# Designing a minibinder against an SCP2 domain-containing protein

The target is an SCP2 domain-containing protein from Acidobacteriota.

Target sequence: MIPWNSLKSTLEQDPEFRYTIRHWTASLRLSVGDRHHAIRFEDGAVAAVEPCEADTPTDVFLAGPEEEWRELLRKVPRPFYQDPFFASVHHGIELNRDQLAYAAYYPALRRLVGVMREIANPTEGASA

Starting binder: MTKEEKMKALLELSKEVDELQDDIEREYFDTVDNHGEPGGKPSEEVHKKIVAIMWAKHNVNEAIEIVKNS

This is the structural model for those sequences.
Amino acid sequence: MIPWNSLKSTLEQDPEFRYTIRHWTASLRLSVGDRHHAIRFEDGAVAAVEPCEADTPTDVFLAGPEEEWRELLRKVPRPFYQDPFFASVHHGIELNRDQLAYAAYYPALRRLVGVMREIANPTEGASA
Amino acid sequence: MTKEEKMKALLELSKEVDELQDDIEREYFDTVDNHGEPGGKPSEEVHKKIVAIMWAKHNVNEAIEIVKNS
């Protein structure tokens, strides 16, 4: 579903993502249905991507059912899946309720979803 | 205005809002002070701009859907 091993290396190689996290020492939980992963950031680097629990405390999280993530990661998303914030307002994607904490992480989360969308939709031109 | 003219105007506005968001986010990254704060918190002023532009993008998208479904 989500290629967690290639996610770490792809994020590490993405200059835009690296720029958005360059000041981070933080943790993020990604929850896709009942599968949960924590991403640890240390001094602007992606230090680890590892399985975690649904209630693992992190500074920020992005969560939702597998169907919601499928919509979020479509090559051309449906209305209000273009952005994780929109999806949290109109659909079943969940974000931290503390807007101060979320807004500080938002540019990186937007690029994170963008990278994940690129991984899910390779540009070979044959995808439908 | 016709439906097509309304849609064109909204898509142009959407593009301008995207550019403004880029400007605000560059300001955040140029001014964030991470020396005492985990995660690099923005100033309250820049935080308000980020939240405001997040909602502006959302609201333009709502307007686009209204016109599309008219």

Every structure, gain, loss and tie below is computed rather than measured.

## Mutant 1

What happens with H to I at position 47, in the binder's helix 2?

Prediction: The change is predicted to stabilize the complex and is kept. Histidine packs only on target L100, whereas isoleucine also reaches A103 and A104, so a branched hydrocarbon probably suits this nonpolar patch. Elsewhere, binder Y28 gains contact with target P107, and binder D33 with target R22 and H23.

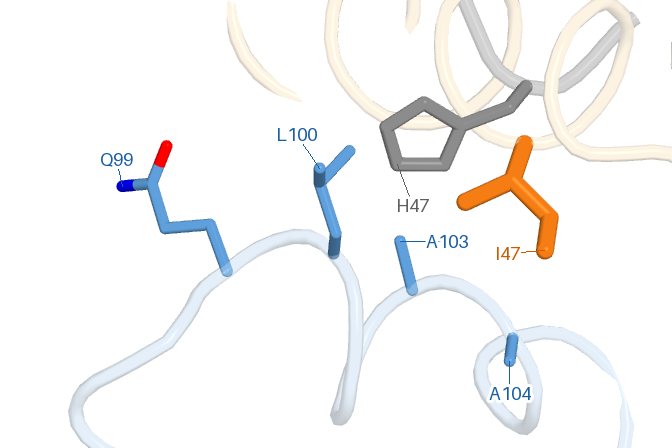
H to I at position 47 near Q99, L100, A103 and A104, with the old side chain gray, the new one orange and target residues blue. The close-ups each come from a single predicted structure, whose polar contacts are dashed; the text follows the consensus of the predictions, so the two can differ.

## Mutant 2

How does K to R at position 57, in helix 2, compare?

Prediction: It scores level with the best design so far, and lysine stays. Both residues pack on target F86. Arginine adds a salt bridge to D83 and a hydrogen bond to Y106, but repulsion from nearby target R110 may cancel the benefit.

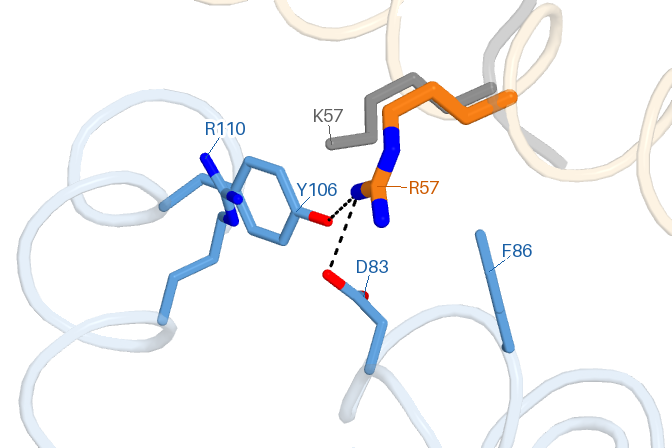
K to R at position 57, with target D83, F86, Y106 and R110.

## Mutant 3

What follows from E to Q at position 25, in helix 1?

Prediction: The mutant is less likely to bind, by the model, and is dropped. Glutamine still rests on target P107 but loses the salt bridge to R110. The two side chains are similar in size, so the negative charge is probably what matters.

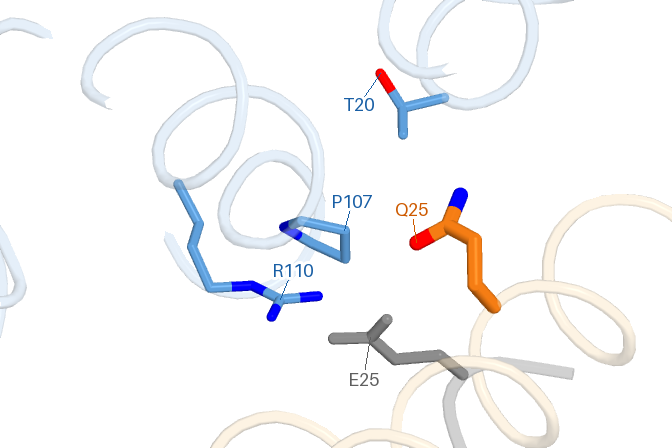
E to Q at position 25, with target T20, P107 and R110.

## Mutant 4

Consider I to M at position 50 and N to E at position 61, both in helix 2. How do they fare?

Prediction: The pair scores above the best design so far and is carried forward. Flexible methionine keeps target Y106 and trades A103 for P107. Asparagine only grazes target F80 and F86, while the longer glutamate packs on both and hydrogen-bonds to Q82. Either change could be responsible.

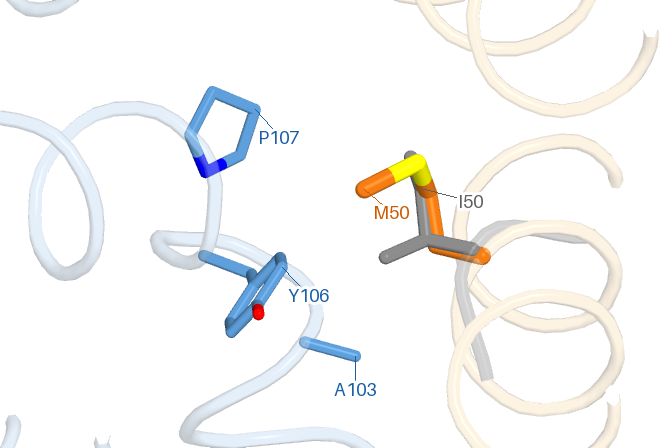
I to M at position 50, with target A103, Y106 and P107.

## Mutant 5

What about E to F at position 25 in helix 1, with E to L at position 62 and E to D at position 65 in helix 2?

Prediction: These changes are predicted to destabilize the complex and are discarded. Phenylalanine packs on target Y106, P107 and R110 but forfeits the salt bridge. Leucine loses target H90, hydrogen bond included, and the shorter aspartate loses P79. The new packing apparently cannot cover these losses.

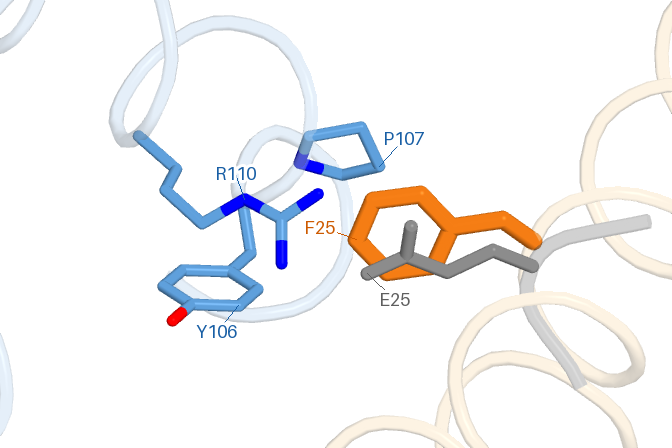
E to F at position 25, with target Y106, P107 and R110.

## Mutant 6

How does the binder respond to F to E at position 29 in helix 1, plus K to F at position 48 and E to W at position 65 in helix 2?

Prediction: It scores below the best design so far, which stands. F29 covers target Y19, T20, R22 and P107, but glutamate retains only Y19. F48 packs more closely on target L100, and W65 keeps P79 and F80. Losing the broad ring at position 29 is a plausible cause.

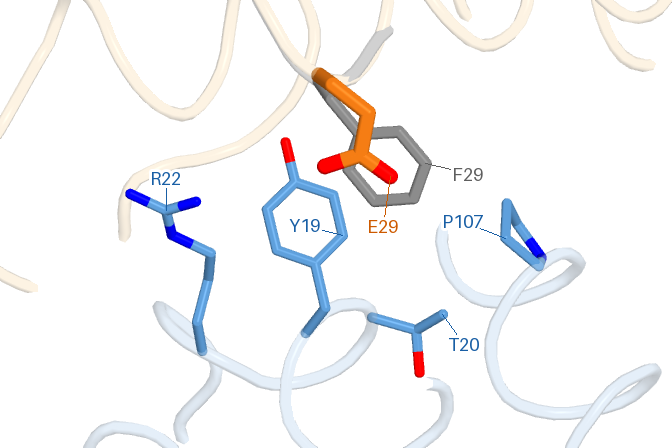
F to E at position 29, with target Y19, T20, R22 and P107.

## Mutant 7

What comes of E to Y at position 25 in helix 1 and I to W at position 47 in helix 2?

Prediction: By the model, this mutant is far less likely to bind, so it is set aside. Tyrosine swaps the salt bridge with target R110 for packing on Y106 and P107. Tryptophan, perhaps too bulky, keeps L100 but loses A103 and A104. The binder shifts, and its Y28 and D33 lose contacts too.

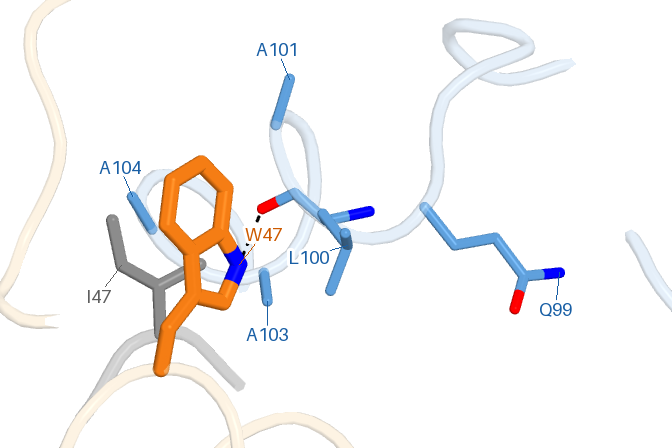
I to W at position 47, with target L100, A103 and A104.

## Mutant 8

Does K to E at position 48, in helix 2, matter?

Prediction: The effect is about neutral, and lysine remains. Either side chain merely brushes target L100, which may explain why reversing the charge is tolerated.

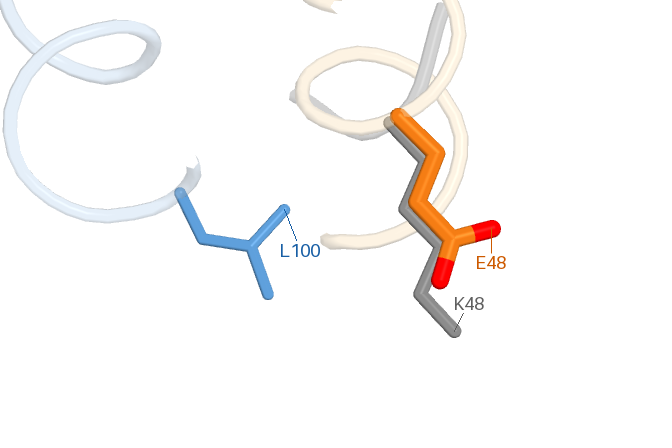
K to E at position 48, with target L100.

## Mutant 9

Take Q to W at position 21 and F to Q at position 29 in helix 1, with E to W at position 65 in helix 2. What results?

Prediction: The trio is predicted to destabilize the complex and is not kept. Q21 has little contact with target R110, whereas W21 packs on Y106; W65 preserves the existing contacts. Q29 hydrogen-bonds to target R22 but gives up T20 and P107, again suggesting that a polar side chain replaces the ring poorly.

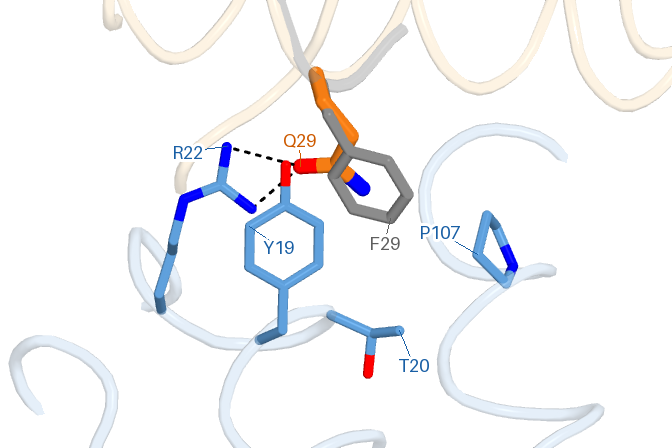
F to Q at position 29, with target Y19, T20, R22 and P107.

## Mutant 10

How does helix 2 take I to A at position 47, W to R at position 55 and E to F at position 62?

Prediction: The mutant scores far below the best design so far and is discarded. Tiny alanine hardly reaches target L100 and A103. Arginine loses tryptophan's packing on target F85 and V89 and its hydrogen bond to Q99. Phenylalanine still packs on target F80 and H90, without the hydrogen bond to H90. All three losses may contribute.

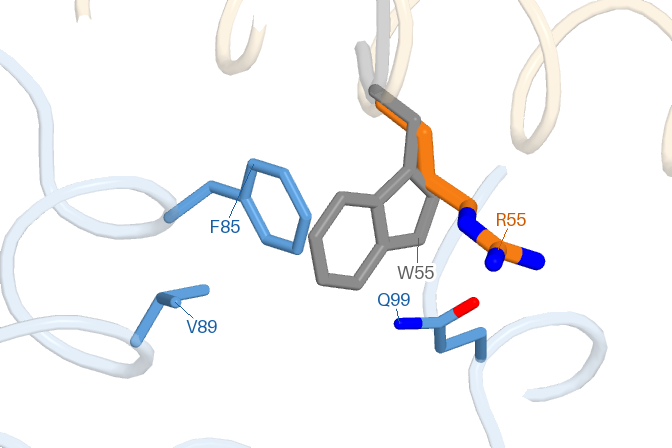
W to R at position 55, with target F85, V89 and Q99.

## Mutant 11

What does Y to K at position 28, in helix 1, do?

Prediction: Binding becomes less likely, by the model, so tyrosine stays. It packs on target A104 and P107 and hydrogen-bonds to the A104 backbone, while lysine makes no lasting contact. Binder F29, V32 and D33 also lose contacts, suggesting that tyrosine helps seat this helix.

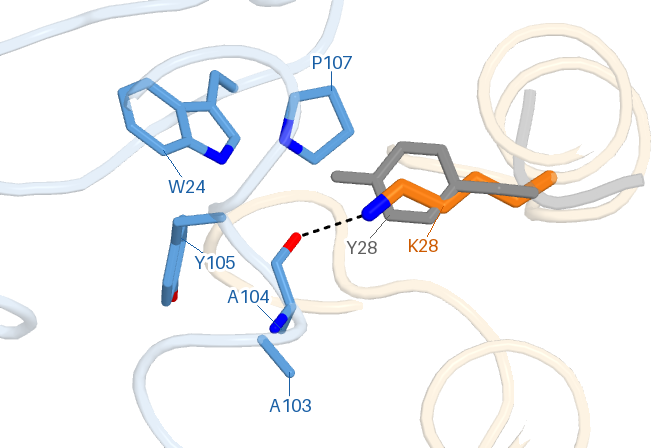
Y to K at position 28, with target A104, Y105 and P107.

## Mutant 12

What is the effect of E to L at position 37 in the loop, with E to K at position 44 and E to Q at position 65 in helix 2?

Prediction: Together they are predicted to stabilize the complex, and all are kept. Positions 37 and 44 have no stable target contact before or after, and Q65 keeps target F80 but loses P79, so these contacts do not explain the gain. It may be indirect: binder K41 now packs on target A104 and Y105, and the binder's F29 gains a backbone hydrogen bond with target R22.

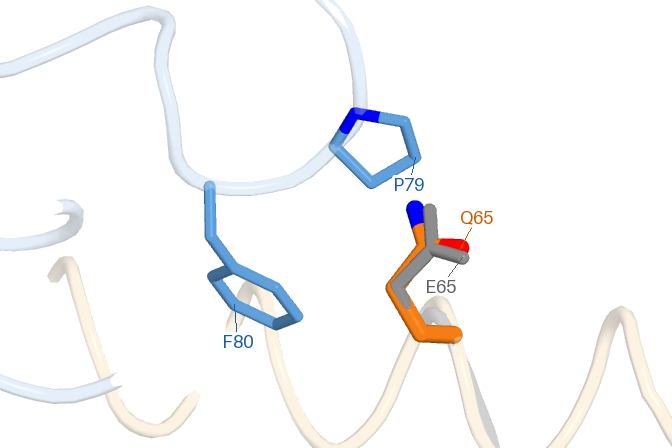
E to Q at position 65, with target P79 and F80.

## Mutant 13

Suppose helix 2 receives M to W at position 54, W to L at position 55 and E to H at position 61. What then?

Prediction: This mutant scores far below the best design so far and is dropped. The model cannot place it reliably, so its contacts are unknown. Beforehand, M54 sits among target F85, Y102, A103 and Y106, W55 on F85 and V89, and E61 on F80 and F86. Reshaping all three may spoil the fit to this aromatic surface.

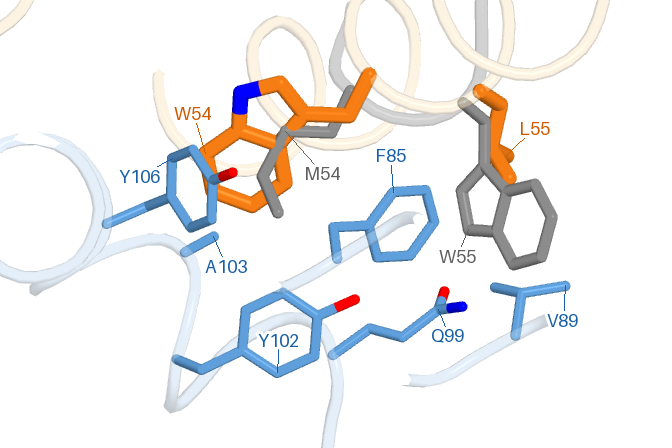
M to W at position 54 and W to L at position 55, with target F85, V89, Y102 and Y106.

## Mutant 14

How does D to E at position 33, in helix 1, turn out?

Prediction: It is predicted to destabilize the complex, and aspartate is retained. Aspartate forms a salt bridge with target R22 and a hydrogen bond with H23; glutamate sustains neither. The charge is unchanged, so the extra length probably misplaces the carboxylate.

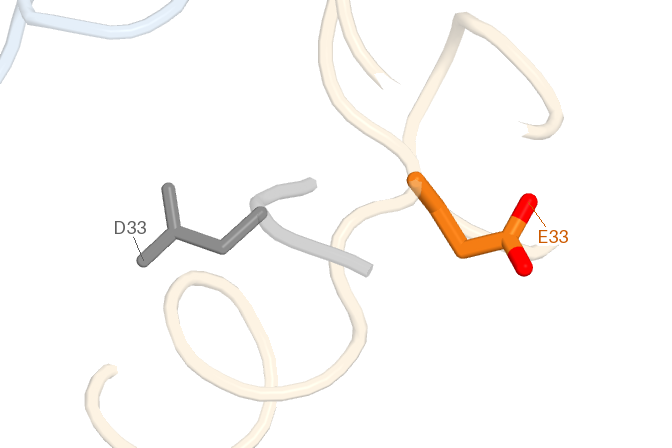
D to E at position 33, with the old binder overlaid on the new pose and no target residue near enough to draw.

## Mutant 15

What about D to E at position 30 in helix 1 and W to R at position 55 in helix 2?

Prediction: The model makes this mutant far less likely to bind, and it is not kept. Neither acid at position 30 holds a target contact. Arginine hydrogen-bonds to target Q99 but loses F85 and V89, and the binder's loop loses its backbone bond to target T25. The missing tryptophan is the likelier cause, though it is not tested alone.

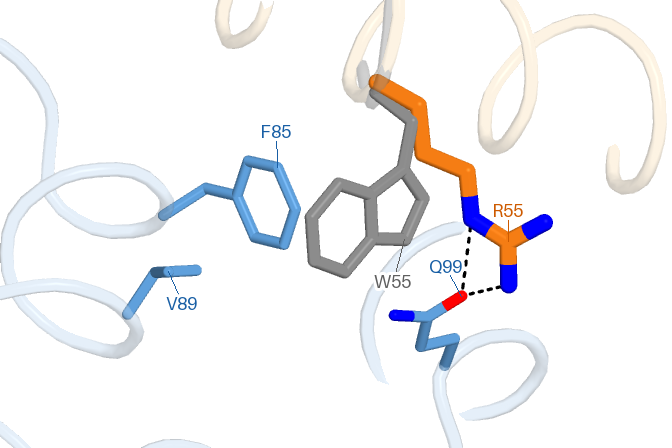
W to R at position 55, with target F85, V89 and Q99.

## Mutant 16

Where do I to L at position 47, M to Y at position 54 and E to Q at position 62, all in helix 2, leave the design?

Prediction: It scores below the best design so far, which is retained. Leucine loses target L100, tyrosine loses Y102 and A103, and glutamine loses H90. Shape may matter at the first two positions and charge at the third, but their effects cannot be separated.

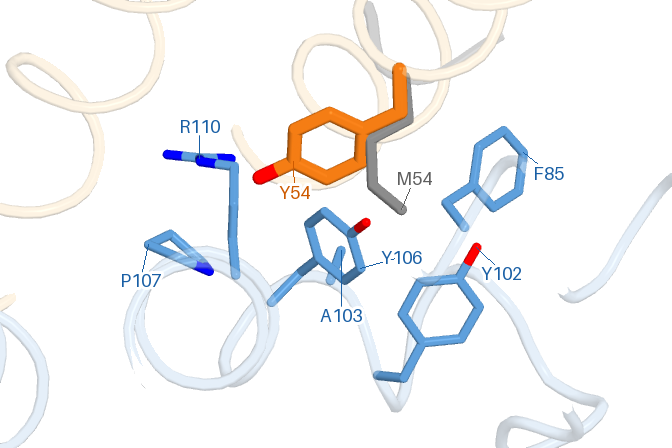
M to Y at position 54, with target F85, Y102, A103 and Y106.

## Mutant 17

What happens with E to L at position 25 and F to M at position 29 in helix 1, plus E to Y at position 62 in helix 2?

Prediction: The combination is predicted to destabilize the complex greatly and is discarded. Leucine touches target P107 but cannot form the R110 salt bridge. Methionine keeps target Y19 and T20 while losing R22 and P107, and tyrosine keeps F80 but loses H90. Nonpolar bulk seems a poor substitute for these specific contacts.

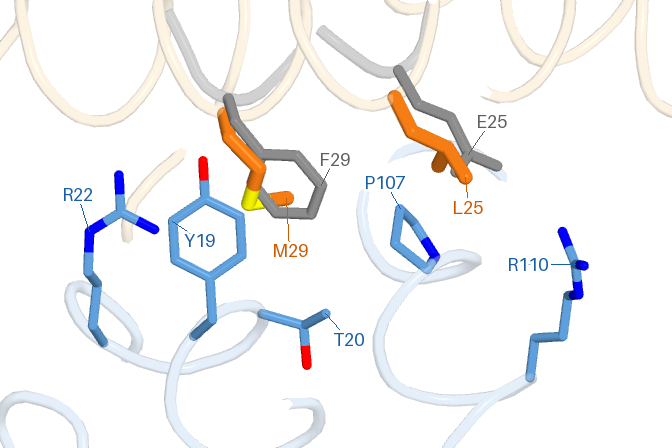
F to M at position 29 and E to L at position 25, with target Y19, T20, R22, P107 and R110.

## The resulting design

Mutant 12 is the best overall and scores far above the start, with a confidently predicted interface. It carries the changes from mutants 1, 4 and 12.

Final binder: MTKEEKMKALLELSKEVDELQDDIEREYFDTVDNHGLPGGKPSKEVIKKMVAIMWAKHNVEEAIQIVKNS

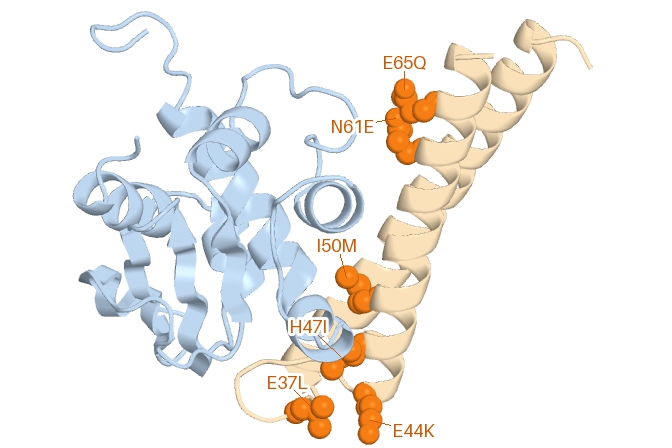
The whole final complex, with the target pale blue, the binder pale orange and side chains that differ from the start as orange spheres.

## What the predictions favor

In binder helix 1, the predictions favor a negative charge at position 25 for target R110, tyrosine at 28 against A104 and P107, and short aspartate at 33 for R22 and H23. Each is supported by a single change. Phenylalanine at 29, spread across target Y19, T20, R22 and P107, also appears preferred.

In helix 2, they favor isoleucine at 47 for target L100, A103 and A104. Combined changes suggest flexible methionines at 50 and 54, tryptophan at 55 on target F85 and V89, and glutamates at 61 and 62, beside target F86 and H90 respectively. Binder H58 and the backbone bond from binder G39 to target T25 also contribute contacts, though neither position is varied. Positions 48 and 57 tolerate the changes tried.

The predictions argue against removing the charge at 25 or lengthening the acid at 33 and, less directly, against replacing the rings at 29 and 55, losing the hydrogen bond at 62, or greatly altering the size at 47 and 54.